The binder, an antibody Fv, covers a surface of β-strands and adjoining loops on a PaaI family thioesterase from Coriobacteriia.

Target: MREDATLEEVQKKFANDHFASDVVGVRIVEASKGHAICELDVEDRLRNEKGGIMGGAIFTLADFAIVAASAIGQEASVSVNINIEFMSATKGDKLIAEASVDKEGRHLAFYNCFVKDSLGRPIARVTATVMHVA

Starting Fv: VH: QVQLQQSGTELKKPGASVKISCKATGYTDKYYHTEWIKQRPGHGLEWIGEIEPSSGDTNYNENFKGKATFTANTSSNTVYMQLSSLTSEDSAVYYCARNSSRFVLDYWGQGTLVTVSA VL: DIVMTQSQKFMSTSVGDRVSVTCKASQNVWFQVAWYQEKPGQSPKTLIYSASRRASGVPDRFTGSASGTDFTLTITNVQSEDLAEYFCQQRYGVPYTFGGGTKLEIK

This is the structural model for those sequences.
Amino acid sequence: MREDATLEEVQKKFANDHFASDVVGVRIVEASKGHAICELDVEDRLRNEKGGIMGGAIFTLADFAIVAASAIGQEASVSVNINIEFMSATKGDKLIAEASVDKEGRHLAFYNCFVKDSLGRPIARVTATVMHVA
Amino acid sequence: QVQLQQSGTELKKPGASVKISCKATGYTDKYYHTEWIKQRPGHGLEWIGEIEPSSGDTNYNENFKGKATFTANTSSNTVYMQLSSLTSEDSAVYYCARNSSRFVLDYWGQGTLVTVSA
Amino acid sequence: DIVMTQSQKFMSTSVGDRVSVTCKASQNVWFQVAWYQEKPGQSPKTLIYSASRRASGVPDRFTGSASGTDFTLTITNVQSEDLAEYFCQQRYGVPYTFGGGTKLEIK
């Protein structure tokens, strides 16, 4: 994707990720090279049997933010490793993730993603290694 | 363009209460938080808490529970902070600020001076 | 509560200089640190968020960086209008605590 891609162009490209966009419901609200903010409305369909938000939904939110951030200025990229630490239960009605590049190399990039809920609770911390494959 | 307009200067006696307003104009986002910050001379900045107007959800710094109460009127894009049982330690400038993404305070109000004196 | 410590309360510099304001967190706050500028008689203005991201309209002579729990706001080519107090804030967890502030004097 072009380094100067607009938010609208990024949103249009990643609308084709139907699992994240349509099934889970993740939205991209900011995106630039090495940085993105995504959000997800808390809905009952995302809850596990104990009433908490399913960890996979939180993971998908963070992954989508990392993918959006790492695709800008790159032809193609794949995630090699993603680690998530769940810190607190979600209490707010929205989850928000901020992805930010920690280190950009020629072949590998290292990302952080921090997830909060709408009440400001620290929900998850995510680290990722991204490989540029083109 | 978002602007936050706060209510004017307040002069109060100890034991009274005060209600400060923060009205947003030019707002286009459907979800945001308003955060409240206290500034006393020589004490820097102190986070009081926040409110999400659409849900009414609030978070308070423990030091301000029982002192500050947040409310919102979404039809007028206005949030309020009430300070109760005022003492001289409540004399300060109070700011509202908008958090449109949880990660940044992108707009600040002009501040409201509250003076509590006998 | 997470304590943010700005060890220097006052700093003096000259127009054209490079100056760094430092802030230390009492625990790991990741990249969840913001920097604010408060000029005399004005409300605070956000300069930096998420440790290194400039807020809209902030000149690129303001940069933020992090190393572990140490956070730095660097101002290059200092201008006379940079006379202000500078505050860090952690946004990792509620309550979002501020550093004590650093007043920058321009000579």

Binder residues are marked VH or VL and numbered sequentially along each chain; unmarked residues are the target's. Each step mutates the parent, the best design so far. All structures and effects come from comparing computed models, and none is measured.

## Step 1: VH Y31P and R102F

VH Y31 rests on K94, while VH R102, in CDR-H3, lies against I96 and S118 and hydrogen-bonds to K116 through its backbone. The variant is a better predicted binder and becomes the parent. VH P31 has no steady contact, and VH F102 keeps the arginine's partners. A neutral ring may suit I96 and the nearby lysines better than a cation, though either mutation could be responsible.

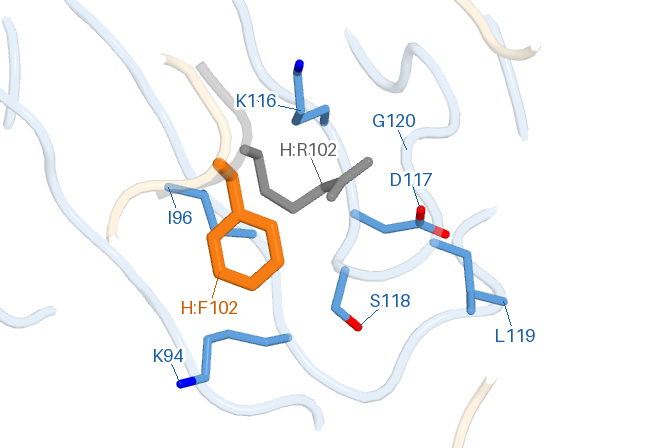
VH R102F near I96, K116 and S118, with the old side chain gray, the new one orange and target residues blue. In every panel, a dashed line is a polar contact in that particular model; the text counts only contacts that most of the models share.

## Step 2: VH F103S and VL R91I

VH F103 covers I37, I96, A97, E98 and K116, and the VL R91 backbone bonds to K116. Mutating both gives a much poorer predicted binder, so the parent stays. VH S103 only grazes E98. VL I91 keeps the backbone bond, but VL Y96 loses its bond to K116. Uncovering the two target isoleucines is a plausible cost.

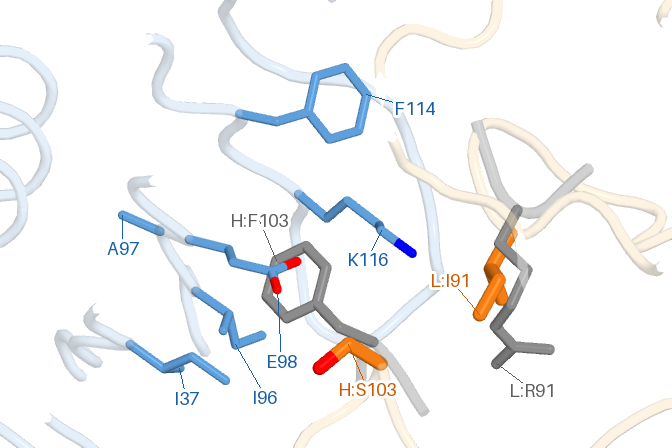
VH F103S and VL R91I with I37, I96, E98 and K116.

## Step 3: VL R53W and V94S

VL R53, in CDR-L2, leans on H35 and bonds to the G34 backbone; VL V94 touches G120. A better predicted binder results, and both mutations carry forward. VL W53 spreads over G34, H35 and V101 and hydrogen-bonds to S100, while VL Y49 gains contact with H35. VL S94 has no steady partner. The broad indole, with its hydrogen-bond donor, is the likelier contributor.

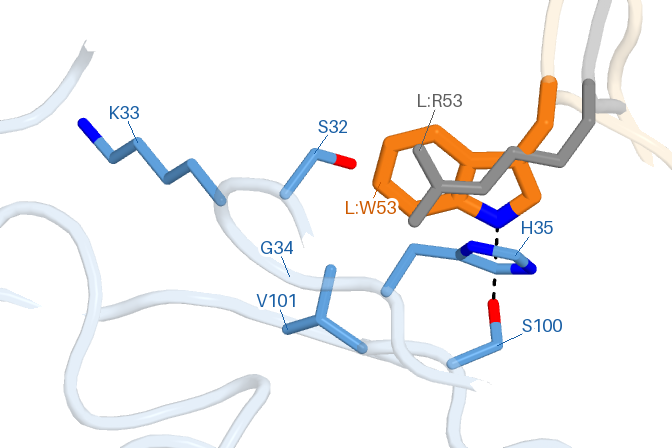
VL R53W among G34, H35, S100 and V101.

## Step 4: VL F31Y and R91Y

VL F31, in CDR-L1, sits against E98, S100, N112 and F114, and VL R91 has its backbone bond to K116. The double tyrosine variant is a far poorer predicted binder and is dropped. The model cannot place it reliably on the target, so its contacts are unknown and neither mutation can be singled out.

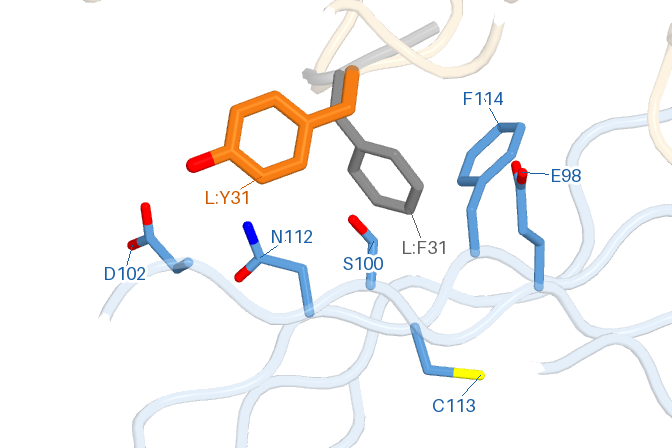
VL F31Y, overlaid on the parent's pose, near E98, S100, N112 and F114.

## Step 5: VH F103I and VL S94V

VH F103 spans the patch around I37 and I96, whereas VL S94, here returned to valine, makes no lasting contact. This pair yields a better predicted binder, the new parent. VH I103 holds I37, I96 and E98, VL V94 brushes L119 and G120, and VH F102 now reaches K94. Hydrogen bonds from VH H33 to S118 and VL R91 to K116 disappear. The contacts do not clearly explain the gain, but a branched aliphatic side chain appears sufficient at VH 103.

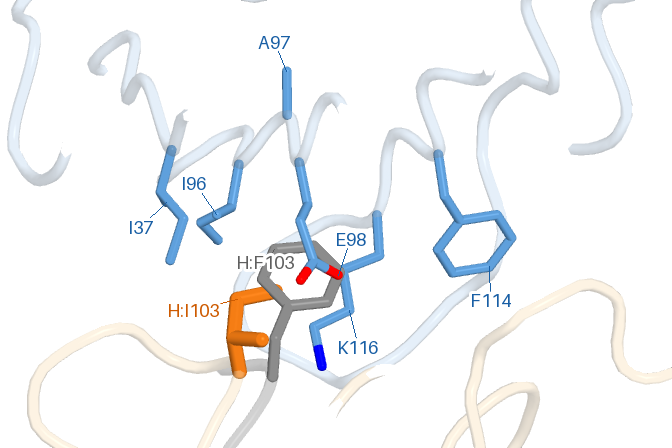
VH F103I beside I37, I96 and E98.

## Step 6: VL Y92L

VL Y92, in CDR-L3, lies against F114. With leucine there, the design is a much poorer predicted binder, and tyrosine is retained. VL L92 still touches F114, and VL R91 even regains its backbone bond to K116, so the contacts leave the loss unexplained. F114 may prefer an aromatic neighbor.

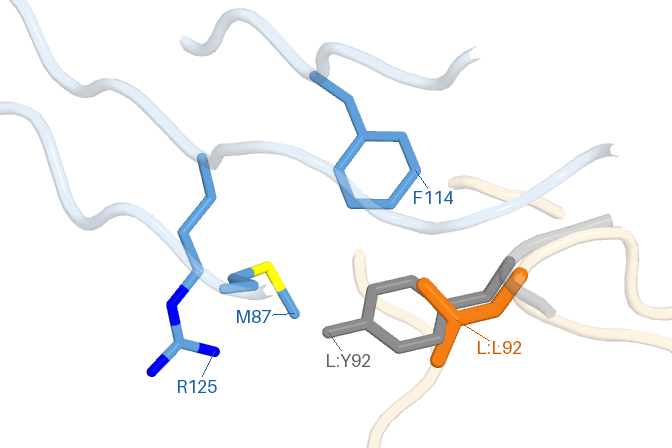
VL Y92L near M87, F114 and R125.

## Step 7: VL W30T and W53N

VL W30 stretches across N112, C113, F114, R125, V126 and T127; VL W53 covers G34, H35 and V101 and bonds to S100. Replacing both makes a far poorer predicted binder, which is discarded. VL T30 reaches only R125 and VL N53 only H35. Small polar side chains probably cannot bury as much strand surface, despite new contacts from VH H33 and VL F31.

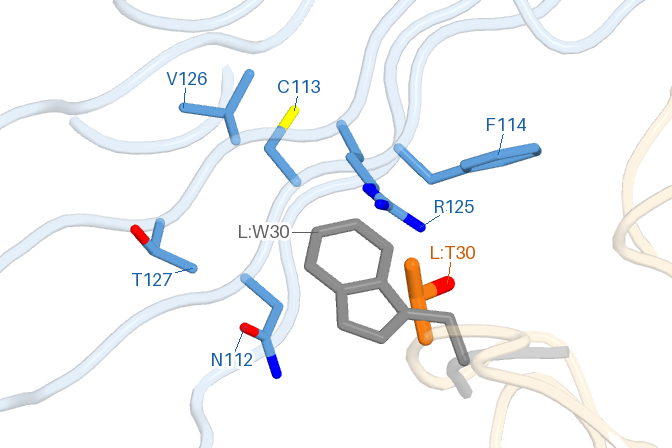
VL W30T over N112, F114, R125 and T127.

## Step 8: VH F102R and VL W53R

These mutations restore two starting arginines, replacing VH F102 on K94, I96, K116 and S118, and VL W53 on G34, H35, S100 and V101. The outcome is a much poorer predicted binder, so both rings stay. VH R102 retains only I96 and S118. VL R53 gives up S100 and V101, and VL Y49 leaves H35. This suggests that at least one ring contributed to the earlier gains.

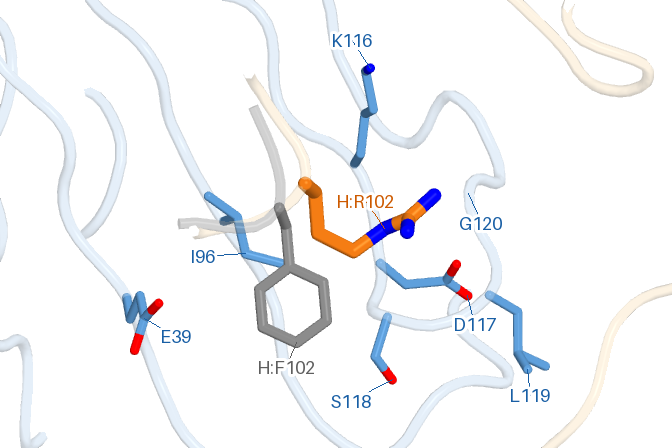
VH F102R near I96, K116 and S118.

## Step 9: VL W30L and W53K

The same two tryptophans, VL W30 around F114 and R125 and VL W53 around H35, now become leucine and lysine. The variant is a poorer predicted binder and is not kept. VL L30 holds F114 and R125, VL K53 holds only H35, and VL Y49 again loses H35. The drop is smaller than in step 7, perhaps because these larger side chains preserve more nonpolar contact.

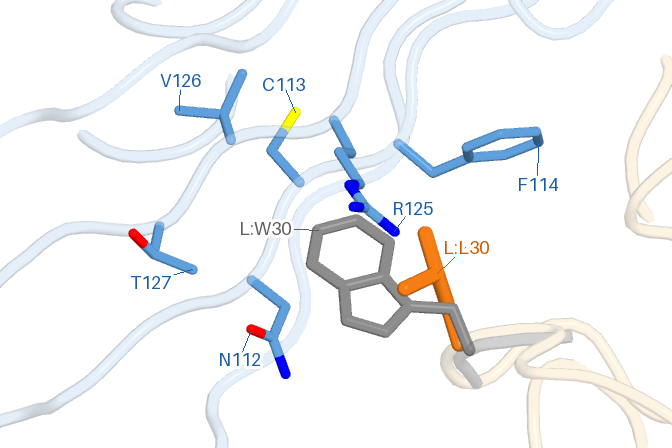
VL W30L with N112, F114, R125 and T127.

## Step 10: VH S55N and N59Y

In CDR-H2, VH S55 skims D93 and VH N59 bonds to the L119 backbone. The result is a comparable predicted binder, leaving the parent unchanged. VH N55 bonds to D93 and VH H33 to the S118 backbone, while VH Y59 finds no steady partner. These gains and losses may cancel.

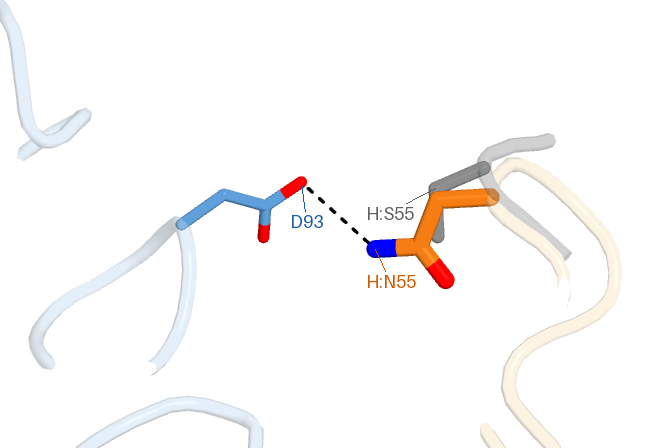
VH S55N next to D93.

## Step 11: VH E50F

VH E50, also in CDR-H2, lightly touches S118, L119 and G120. Phenylalanine makes the design a better predicted binder and is adopted. VH F50 settles against L119. The gain belongs to this single mutation, and likely comes from giving the leucine a nonpolar partner in place of a carboxylate that is costly to bury.

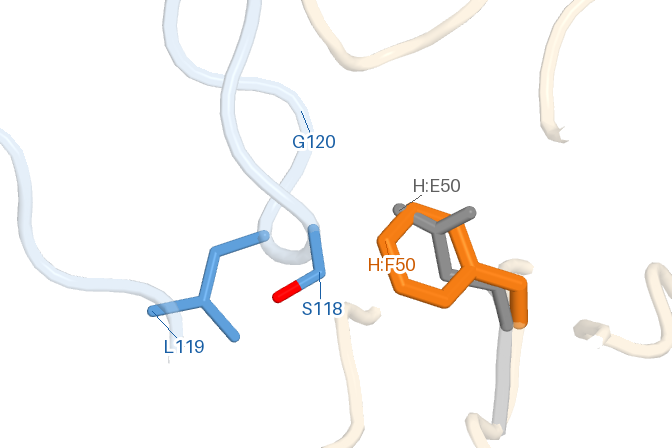
VH E50F beside S118, L119 and G120.

## Step 12: VH F102K and VL Q32A

VH F102 contacts K94, I96, K116 and S118, while VL Q32 bonds to E98 and rests on F114. Together the mutations give a poorer predicted binder and are set aside. VH K102 keeps I96 but brings its charge close to K94, and VL A32 keeps only F114. Repulsion, the lost E98 bond or both may outweigh new bonds to K116 from VL R91 and VL Y96.

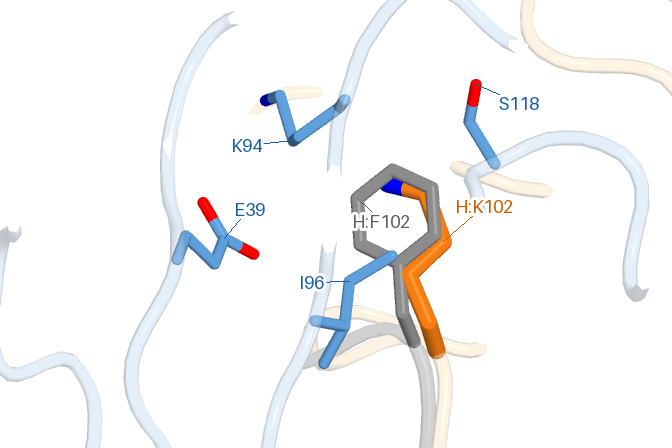
VH F102K near K94, I96 and S118.

## Step 13: VH D57E and VL Y92F

VH D57 touches L119 and sits near the like-charged D93; VL Y92 adjoins F114. As a predicted binder the variant is about equal to the parent, which stays. VH E57 adds bonds to S118 and the D93 backbone, but the like charges remain close. VL F92 contacts F114 and P122. Read alongside step 6, this suggests that the ring at VL 92 matters more than its hydroxyl.

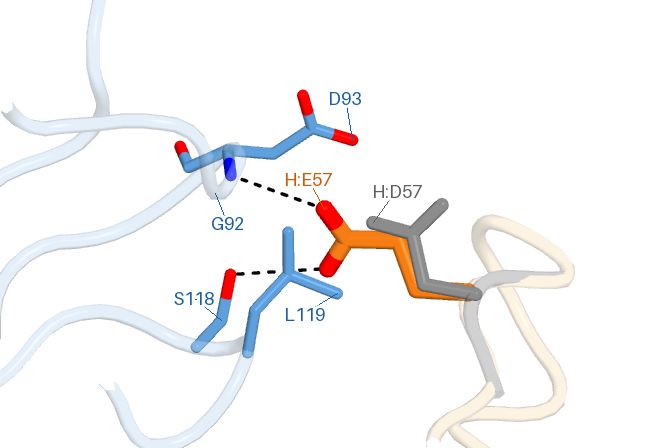
VH D57E with D93, S118 and L119.

## Step 14: VH S101T and F102I

VH S101 is in light contact with E30, I37, E39 and I96, next to VH F102 on K94, I96, K116 and S118. Neither a better nor a poorer predicted binder emerges, and the parent is kept. VH T101 presses on I37. VH I102 retains I96 and S118 but loses both lysines, while VH H33 engages S118 and VL Q32 bonds to K116. Nonpolar bulk may be enough at VH 102, unless the threonine masks a loss.

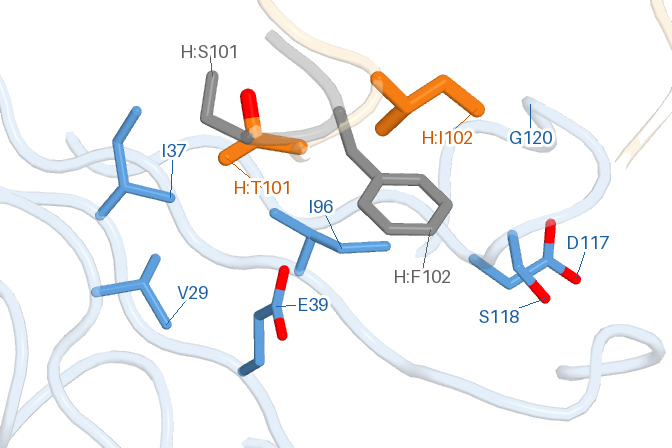
VH F102I and VH S101T near I37, E39, I96 and S118.

## Step 15: VH S55Y

VH S55 makes only glancing contact with D93. The tyrosine variant is a similar predicted binder and is not carried forward. VH Y55 bonds to D41 and lies against D93 and K94, and VH D57 gains a bond to S118, but VH F102 loses K94. Added contact with this charged patch seems to bring little net benefit.

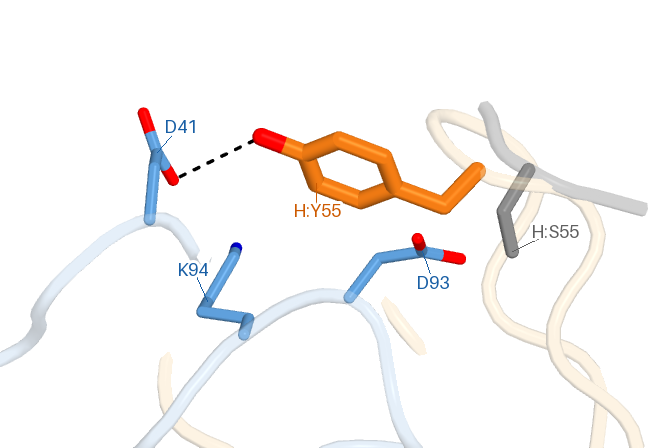
VH S55Y among D41, D93 and K94.

## The resulting design

The best design comes from step 11 and carries VH Y31P, E50F, R102F and F103I with VL R53W. It is a far better predicted binder than the starting Fv, and its interface is modelled with confidence.

Final Fv: VH: QVQLQQSGTELKKPGASVKISCKATGYTDKPYHTEWIKQRPGHGLEWIGFIEPSSGDTNYNENFKGKATFTANTSSNTVYMQLSSLTSEDSAVYYCARNSSFIVLDYWGQGTLVTVSA VL: DIVMTQSQKFMSTSVGDRVSVTCKASQNVWFQVAWYQEKPGQSPKTLIYSASWRASGVPDRFTGSASGTDFTLTITNVQSEDLAEYFCQQRYGVPYTFGGGTKLEIK

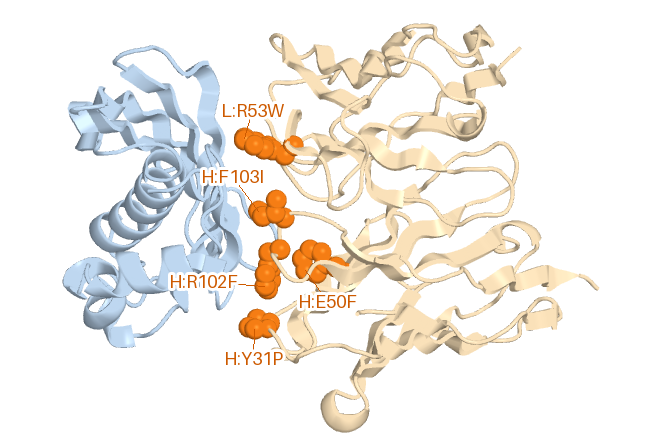
The final complex, with the target pale blue, the binder pale orange and side chains that differ from the start as orange spheres.

## What the target favors

The predictions favor broad, largely nonpolar coverage of the strands. Around F114, that means tryptophan at VL 30, extending to R125, and an aromatic ring at VL 92; VL F31 also lies here and is best left in place. Tryptophan at VL 53 suits G34, H35, S100 and V101, and VL Q32 and VL S50 supply hydrogen bonds to E98. The patch around I37 and I96 favors sizable hydrophobic residues at VH 102 and 103, which need not be aromatic, and L119 favors phenylalanine over glutamate at VH 50.

The models disfavor leucine at VL 92. On the less direct evidence of paired mutations, they also argue against replacing the two tryptophans, a small polar residue at VH 103, positive charge at VH 102 near K94, and tyrosines at both VL 31 and VL 91. Extra hydrogen bonds around D93 bring no clear predicted gain.